# Shaping an antibody against a helical patch of antibiotic biosynthesis monooxygenase

The surface this antibody covers is mostly helical, with acidic side chains at one end, exposed leucine and phenylalanine near the middle, and a hydrophobic strand alongside. It belongs to antibiotic biosynthesis monooxygenase from *Apibacter adventoris*.

Target sequence: MTELKIIATLIIKNGYNREFEEILHFIADESRKESGNISYEIHQDIKNPLKFLILETWKSQEAINEHNLTLHFKKFTDSIKNKIDMLQIDIIKKIY

Starting antibody Fv: VH: EVQLLESGGDLIQPGGSLRLSCAASGVNIGETYFSWVRQAPGKGLEWVSIITTSGLENYADSVKGRFTISRDNSKNTLYLQMHSLRAEDTAVYYCARLNNYMSLDVWGKGTTVTVSS VL: DIVMTQSPSFLSASVGDRVTITCRASQGVYDNLAWYQQKPGKAPKLLIQAASERASGVPSRFSGSGSGTEFTLTISSLQPEDFATYYCQQVFAPPSTFGQGTKVEIK

The two are predicted to dock like this:
Amino acid sequence: MTELKIIATLIIKNGYNREFEEILHFIADESRKESGNISYEIHQDIKNPLKFLILETWKSQEAINEHNLTLHFKKFTDSIKNKIDMLQIDIIKKIY
Amino acid sequence: EVQLLESGGDLIQPGGSLRLSCAASGVNIGETYFSWVRQAPGKGLEWVSIITTSGLENYADSVKGRFTISRDNSKNTLYLQMHSLRAEDTAVYYCARLNNYMSLDVWGKGTTVTVSS
Amino acid sequence: DIVMTQSPSFLSASVGDRVTITCRASQGVYDNLAWYQQKPGKAPKLLIQAASERASGVPSRFSGSGSGTEFTLTISSLQPEDFATYYCQQVFAPPSTFGQGTKVEIK
């Protein structure tokens, strides 16, 4: 199985920072409990406080597929609806 | 060649129970993800349930608490146990295999469940 | 729930026509989008996965494009065997959801 990383970039709508940080803490805490998760880290852009990056490392594609089927993932996607301007997801593997 | 064959569809009264089976060949039922998808007469497709290789189960809201997906690795068979059946559960029920893209790449031919008084 | 809306719901076309079907998601699903073909009385058949990858054995006249919230299935030159109903499905988040379908009929 090949380890995979995810870079999720989010730009939130103005006025939602406190609520969004709570949502991010929740998804991070629950995701770290999954046996397929290696790491799950929340980052904020140092210049744009509305821009967040989630840096994730998973054991395999199967681990990611299972993560996407969890209740906490569904709660996350439901909670961010109408609170974000952009979501971009890159699934990548280490090559060097 | 992977093949899936559903059985157990029947005519049943509202409130009744029914168990659907999906016999798999060419794949071990425990090695990939499987779903039930249904289609009411003249309507579109509706996802019903999924079971993962680790045994994680997920359900559509319309069936949650009434339907249970399961498998028996020794019989290489997937099941959908249905309780408290309603008229709106009337449909052709398909079992289907998921690939690594979470897409349904193998489908059975379907089994028909009719719920009417 | 993520709502998938297909356009058009119905279209009439001739053999040889270029056909385009659109699927819109109520929120971003990245490339987690599949397309299926279903003929009357038959189970659906996977055509496209990951928004743009043809499934094994699917003719090259079928192509998928798009990401995020807007997706397109294109049949470059419609053949007699392509008259069917087409469905999109998001596979990003539970519950997985299908579009309402697009029926393609012979003119």

Antibody residues carry H: for the heavy chain or L: for the light chain, and target residues have no prefix. Numbering runs sequentially along each chain. All structures and binding effects here are computed, not measured, and may be mistaken.

## Y to H at position H:33

In CDR-H1, H:Y33 hydrogen-bonds to the backbone of E62 and rests against N65 and L69. How does a smaller, more polar ring fare?

Predicted affinity decreases sharply, and the starting design stays. The variant has no reliable pose, so we can only suspect that histidine covers this part of the helix too poorly.

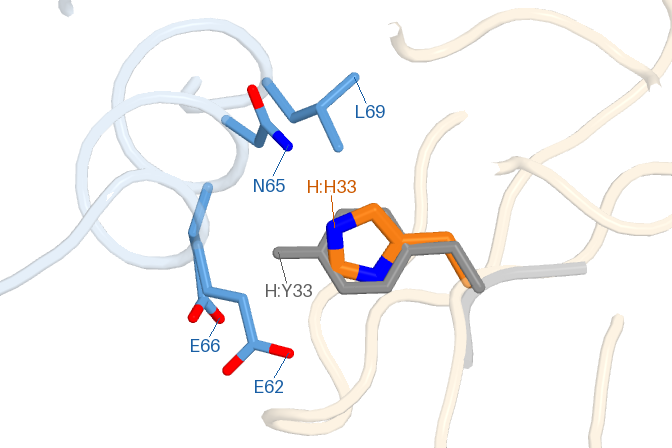
Y to H at position H:33, overlaid on the earlier pose, with the old side chain gray, the new one orange, and target residues E62, N65, E66 and L69 blue. Throughout, dashed lines are the polar contacts of just the one model drawn; a bond that most other predictions lack is treated as absent in the text.

## L to I at position H:56

H:L56 in CDR-H2 lies against E66 and L69. Does it matter where its side chain branches?

The isoleucine variant is predicted to bind far more weakly and is dropped. Its placement on the target is uncertain. Branching next to the backbone may disturb the loop, even though size and hydrophobicity are preserved.

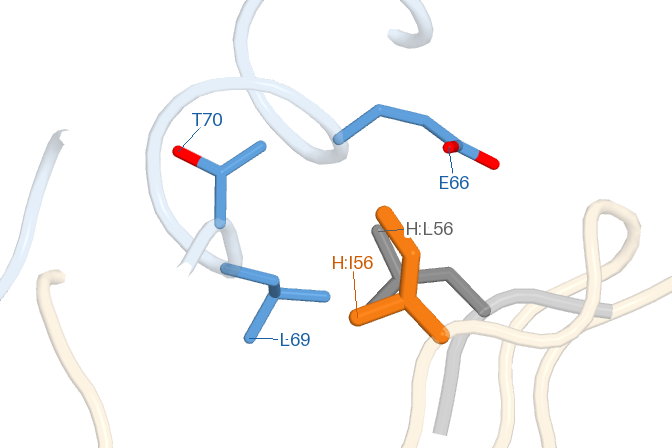
L to I at position H:56, beside target residues E66, L69 and T70.

## L to P at position H:56

What if the same leucine, with its contacts to E66 and L69, becomes proline?

The modelled interaction gets much weaker, so leucine remains. No dependable pose emerges. Proline and isoleucine both restrict the backbone more than leucine does, which suggests that this loop needs a shape neither readily allows.

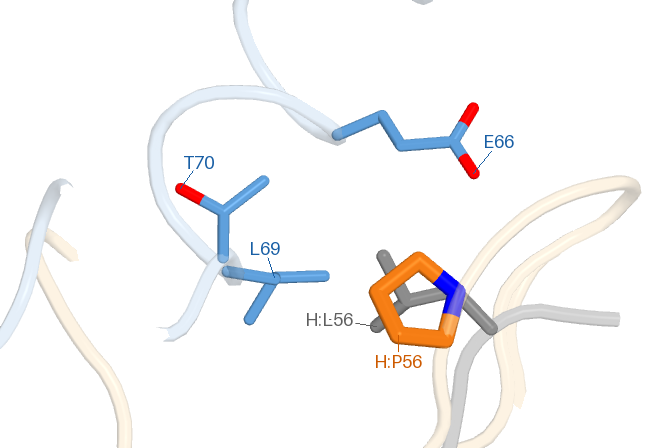
L to P at position H:56, overlaid on the earlier pose with target residues E66, L69 and T70.

## P to G at position L:94

L:P94 in CDR-L3 touches L69 and K74. What follows from exchanging its rigid ring for flexible glycine?

Predicted affinity increases, making this the best design so far. L:G94 forms a backbone-to-backbone hydrogen bond with N68, plausibly because removing the ring frees an amide and allows a close approach. The backbones of L:F92 and L:D1 gain bonds to N68 and D78 respectively, and H:D61 forms a salt bridge with K74. Meanwhile, H:Y33 and H:M102 lose contact with L69, and H:N100 loses its bond to N65.

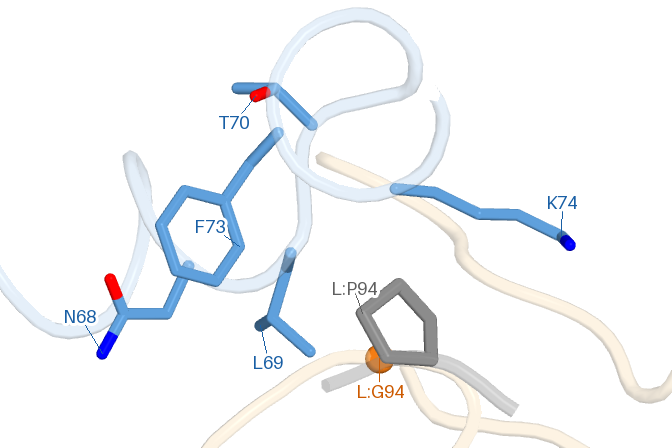
P to G at position L:94, among target residues N68, L69, T70, F73 and K74.

## G to R at position L:28

L:G28 in CDR-L1 only grazes L87. How does a long, positively charged side chain do here?

This mutation is expected to reduce affinity and is left behind. Without a trustworthy pose, contacts cannot explain why. Arginine may suit the hydrophobic neighbour poorly, or the loop may need glycine's flexibility.

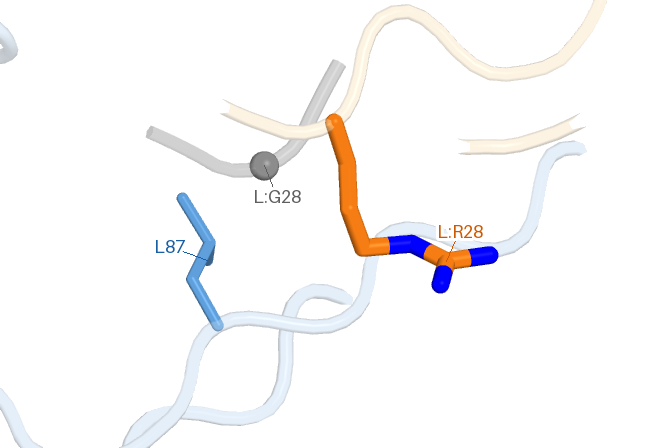
G to R at position L:28, near target residue L87.

## A to V at position L:93

The methyl group of L:A93 in CDR-L3 meets F73. What does a little more hydrophobic bulk do?

The variant is predicted to bind far more tightly, and valine is carried forward. L:V93 touches both F73 and K74, probably filling space beside the aromatic ring and the lysine's hydrocarbon stem.

Changes elsewhere may contribute. Hydrogen bonds form from H:Y33 to the E62 backbone and from the H:N100 backbone to N65, while H:L56 settles against E66. The H:D61 salt bridge goes, as do the bonds from H:T52 to E66 and from L:D1 to D78.

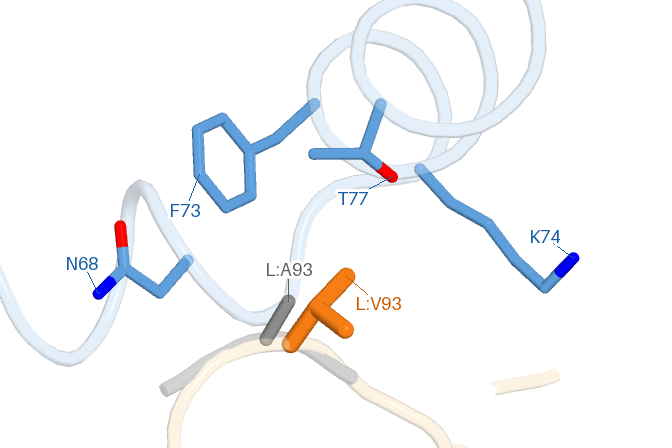
A to V at position L:93, with target residues N68, F73, K74 and T77.

## Y to F at position H:33

H:Y33 now leans on E62 and hydrogen-bonds to its backbone. What happens when the ring stays but its hydroxyl goes?

The modelled interaction gets stronger, and the mutation joins the best design so far. H:F33 gives up the hydrogen bond but lies across E62, N65, E66 and L69. H:T52 gains packing and a hydrogen bond with E66, which H:L56 releases, and H:T53 presses against E62. Taken with the histidine step, this suggests that a broad nonpolar ring matters more here than a polar group.

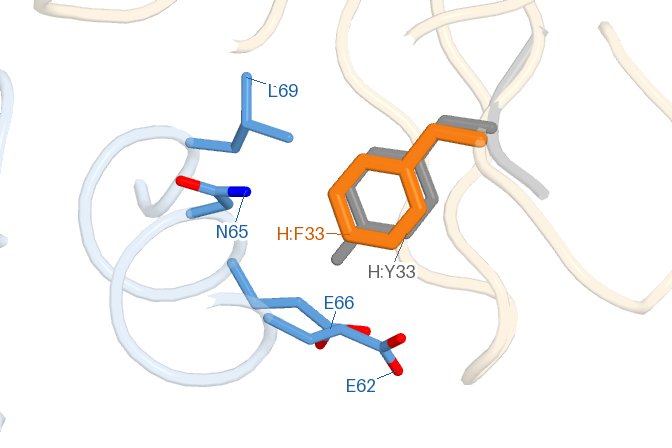
Y to F at position H:33, facing target residues E62, N65, E66 and L69.

## T to P at position H:53

H:T53 in CDR-H2 both touches E62 and hydrogen-bonds to it. How does proline compare?

It is inferior by the score, so threonine stays. H:P53 still touches E62 but makes no hydrogen bond. Proline has no donor to offer the glutamate, which is the likely cost.

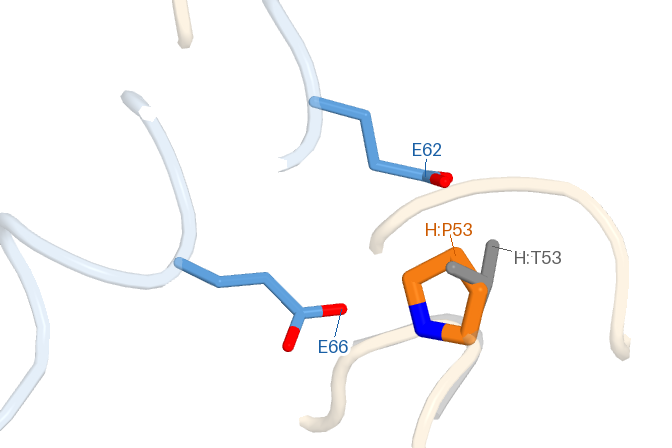
T to P at position H:53, next to target residues E62 and E66.

## N to L at position H:100

In CDR-H3, H:N100 hydrogen-bonds through its backbone to N65. What is the effect of a nonpolar side chain of similar size?

Predicted affinity is about the same, and asparagine is retained. H:L100 makes the same backbone bond, which probably explains why this exchange of side chains matters so little.

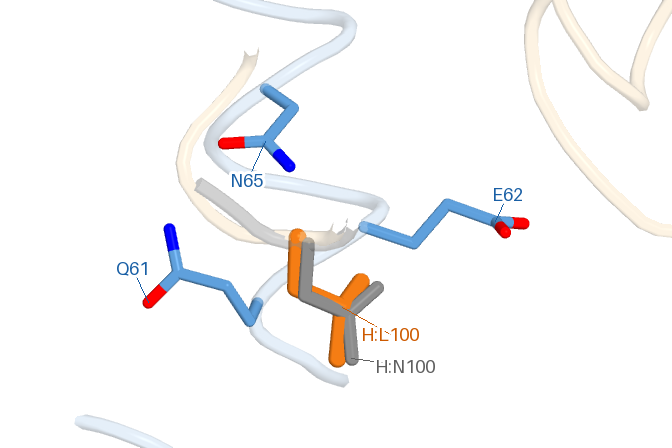
N to L at position H:100, with target residues Q61, E62 and N65.

## V to Y at position L:93

L:V93 sits against F73 and K74. What comes of enlarging it to tyrosine?

The variant is predicted to bind about as tightly, and valine stays. L:Y93 keeps those contacts, reaches T77 and D78, and hydrogen-bonds to D78, as L:Q27 now does too. However, L:F92 loses its backbone bond to N68 and its contact with I89. The gains and losses appear to cancel.

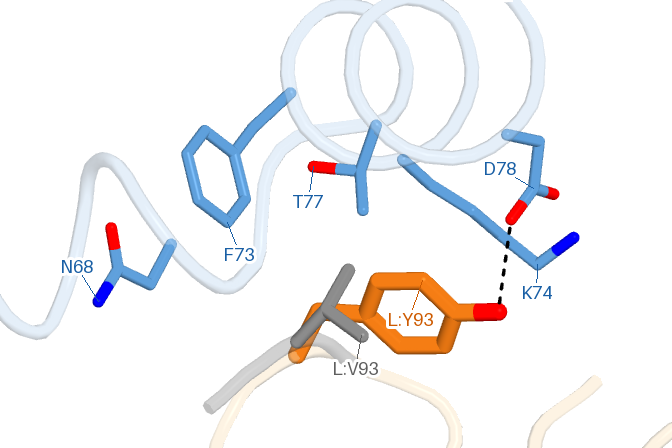
V to Y at position L:93, among target residues N68, F73, K74, T77 and D78.

## S to K at position H:54

H:S54 in CDR-H2 hydrogen-bonds to E66 through both backbone and side chain. How does this acidic partner respond to lysine?

The modelled interaction is essentially unchanged, so serine remains. H:K54 rests against E66 without those bonds or a salt bridge, and H:L56 also gains contact with E66. Packing may make up for the lost bonds. Notice that neighbouring opposite charges do not necessarily pair.

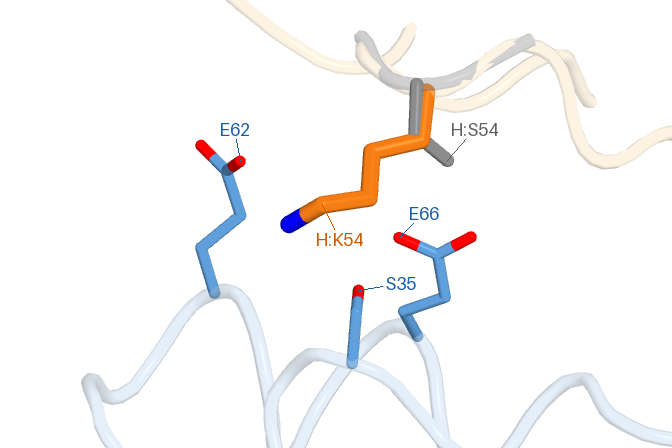
S to K at position H:54, with target residues S35, E62 and E66.

## I to L at position H:50

H:I50 in CDR-H2 makes a hydrophobic contact with L69. What does its isomer do in the same place?

Predicted affinity decreases, and isoleucine is kept. H:L50 still touches L69, but L:F92 and L:G94 lose their backbone bonds to N68. The altered shape may shift how the light chain meets the helix.

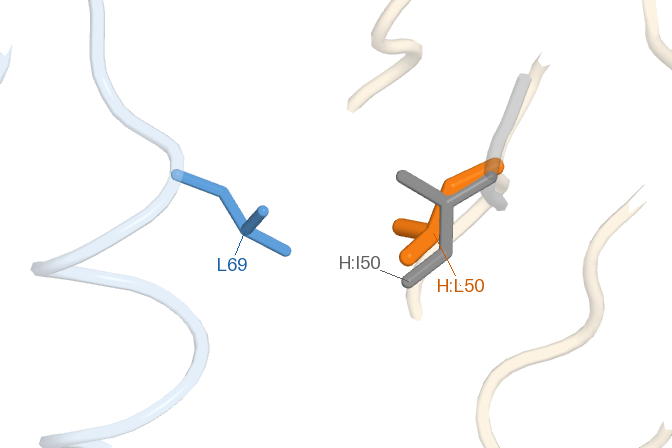
I to L at position H:50, beside target residue L69.

## Y to V at position L:30

L:Y30 in CDR-L1 covers the strand residues L87 and I89. How does a compact aliphatic side chain compare with the ring?

This mutation is expected to enhance affinity and enters the best design so far. L:V30 touches the same residues, so the contacts alone do not explain the gain. Valine may simply fit these aliphatic neighbours more comfortably.

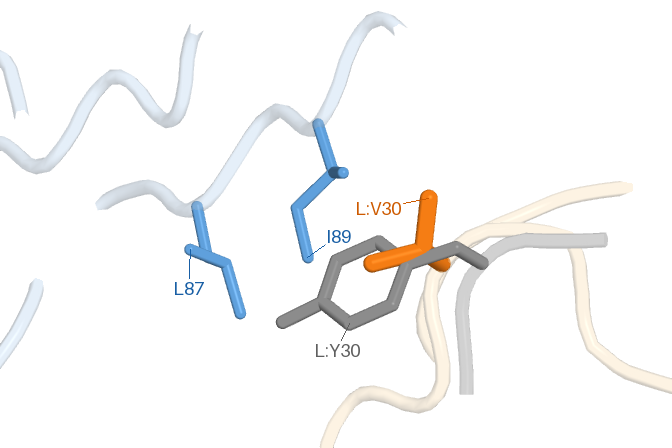
Y to V at position L:30, facing target residues L87 and I89.

## G to E at position L:94

L:G94 pairs its backbone with that of N68. With K74 nearby, what does glutamate bring?

The variant is predicted to bind much more weakly, and glycine stays. L:E94 loses the N68 bond and only brushes L69 and K74. L:F92 also parts from I89, and L:P95 from K74. Since glycine outperforms both proline and glutamate, the loop probably needs its small size or backbone freedom to approach the helix.

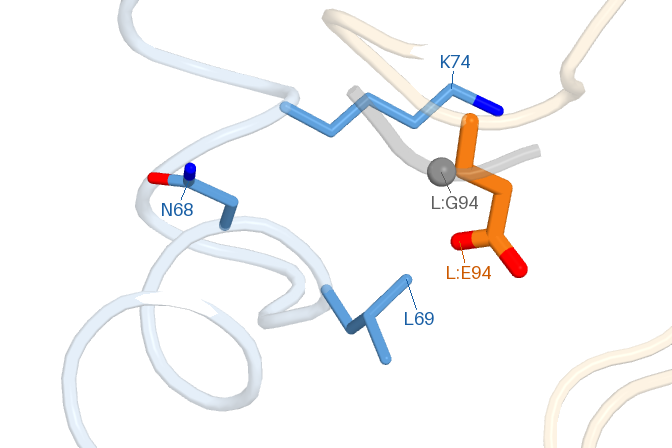
G to E at position L:94, near target residues N68, L69 and K74.

## N to A at position H:58

H:N58 in CDR-H2 hydrogen-bonds to the backbone of L69. What happens when it is trimmed to alanine?

The two designs are about level by the score, and asparagine stays. H:A58 makes no lasting contact with the target, and H:L56 slips off L69. These losses do not explain the tie, though the hydrogen bond may be worth little more than one made to water.

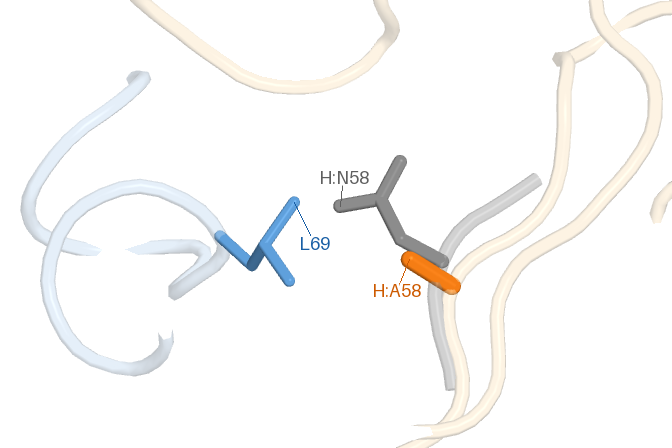
N to A at position H:58, beside target residue L69.

## The resulting design

The best design overall combines P to G at position L:94, A to V at position L:93, Y to F at position H:33 and Y to V at position L:30. It is predicted to bind far more tightly than the start, and its interface is modelled with confidence.

Final sequences: VH: EVQLLESGGDLIQPGGSLRLSCAASGVNIGETFFSWVRQAPGKGLEWVSIITTSGLENYADSVKGRFTISRDNSKNTLYLQMHSLRAEDTAVYYCARLNNYMSLDVWGKGTTVTVSS VL: DIVMTQSPSFLSASVGDRVTITCRASQGVVDNLAWYQQKPGKAPKLLIQAASERASGVPSRFSGSGSGTEFTLTISSLQPEDFATYYCQQVFVGPSTFGQGTKVEIK

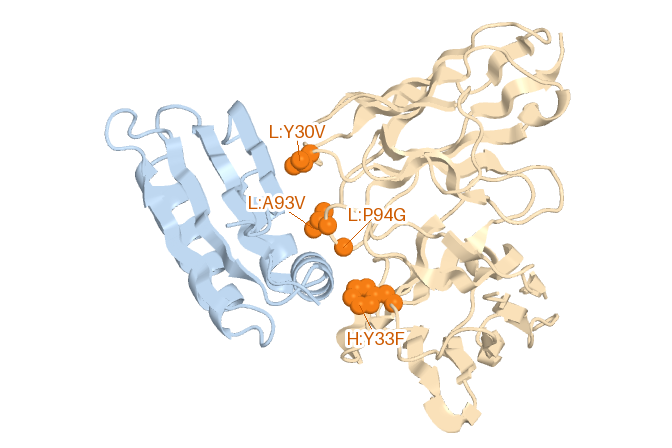
The whole final complex, with the target pale blue, the antibody pale orange, and side chains that differ from the start as orange spheres.

## What this target wants from a binder

The predictions favor well-fitted nonpolar side chains: phenylalanine at H:33 along the helix from E62 to L69, with H:I50, H:L56 and H:M102 around L69. On the light chain, L:F92 spans F73, T77 and I89, and compact valine at L:30 meets the strand. Position L:93 needs more than alanine against F73 and K74, though tyrosine adds no net benefit over valine.

For polar contacts, they favor glycine at L:94, whose backbone pairs with N68, and a hydrogen-bond donor at H:53 for E62. H:T52 and H:S54 bond to E66, and L:D1 pairs with K74. There is some freedom, since lysine at H:54, alanine at H:58 and leucine at H:100 each leave predicted affinity about the same.

The predictions argue against histidine at H:33, proline at H:53 or H:56, arginine at L:28, and proline or glutamate at L:94. Even exchanging leucine and isoleucine at H:50 or H:56 reduces predicted affinity, so around L69, shape appears to matter as well as hydrophobicity.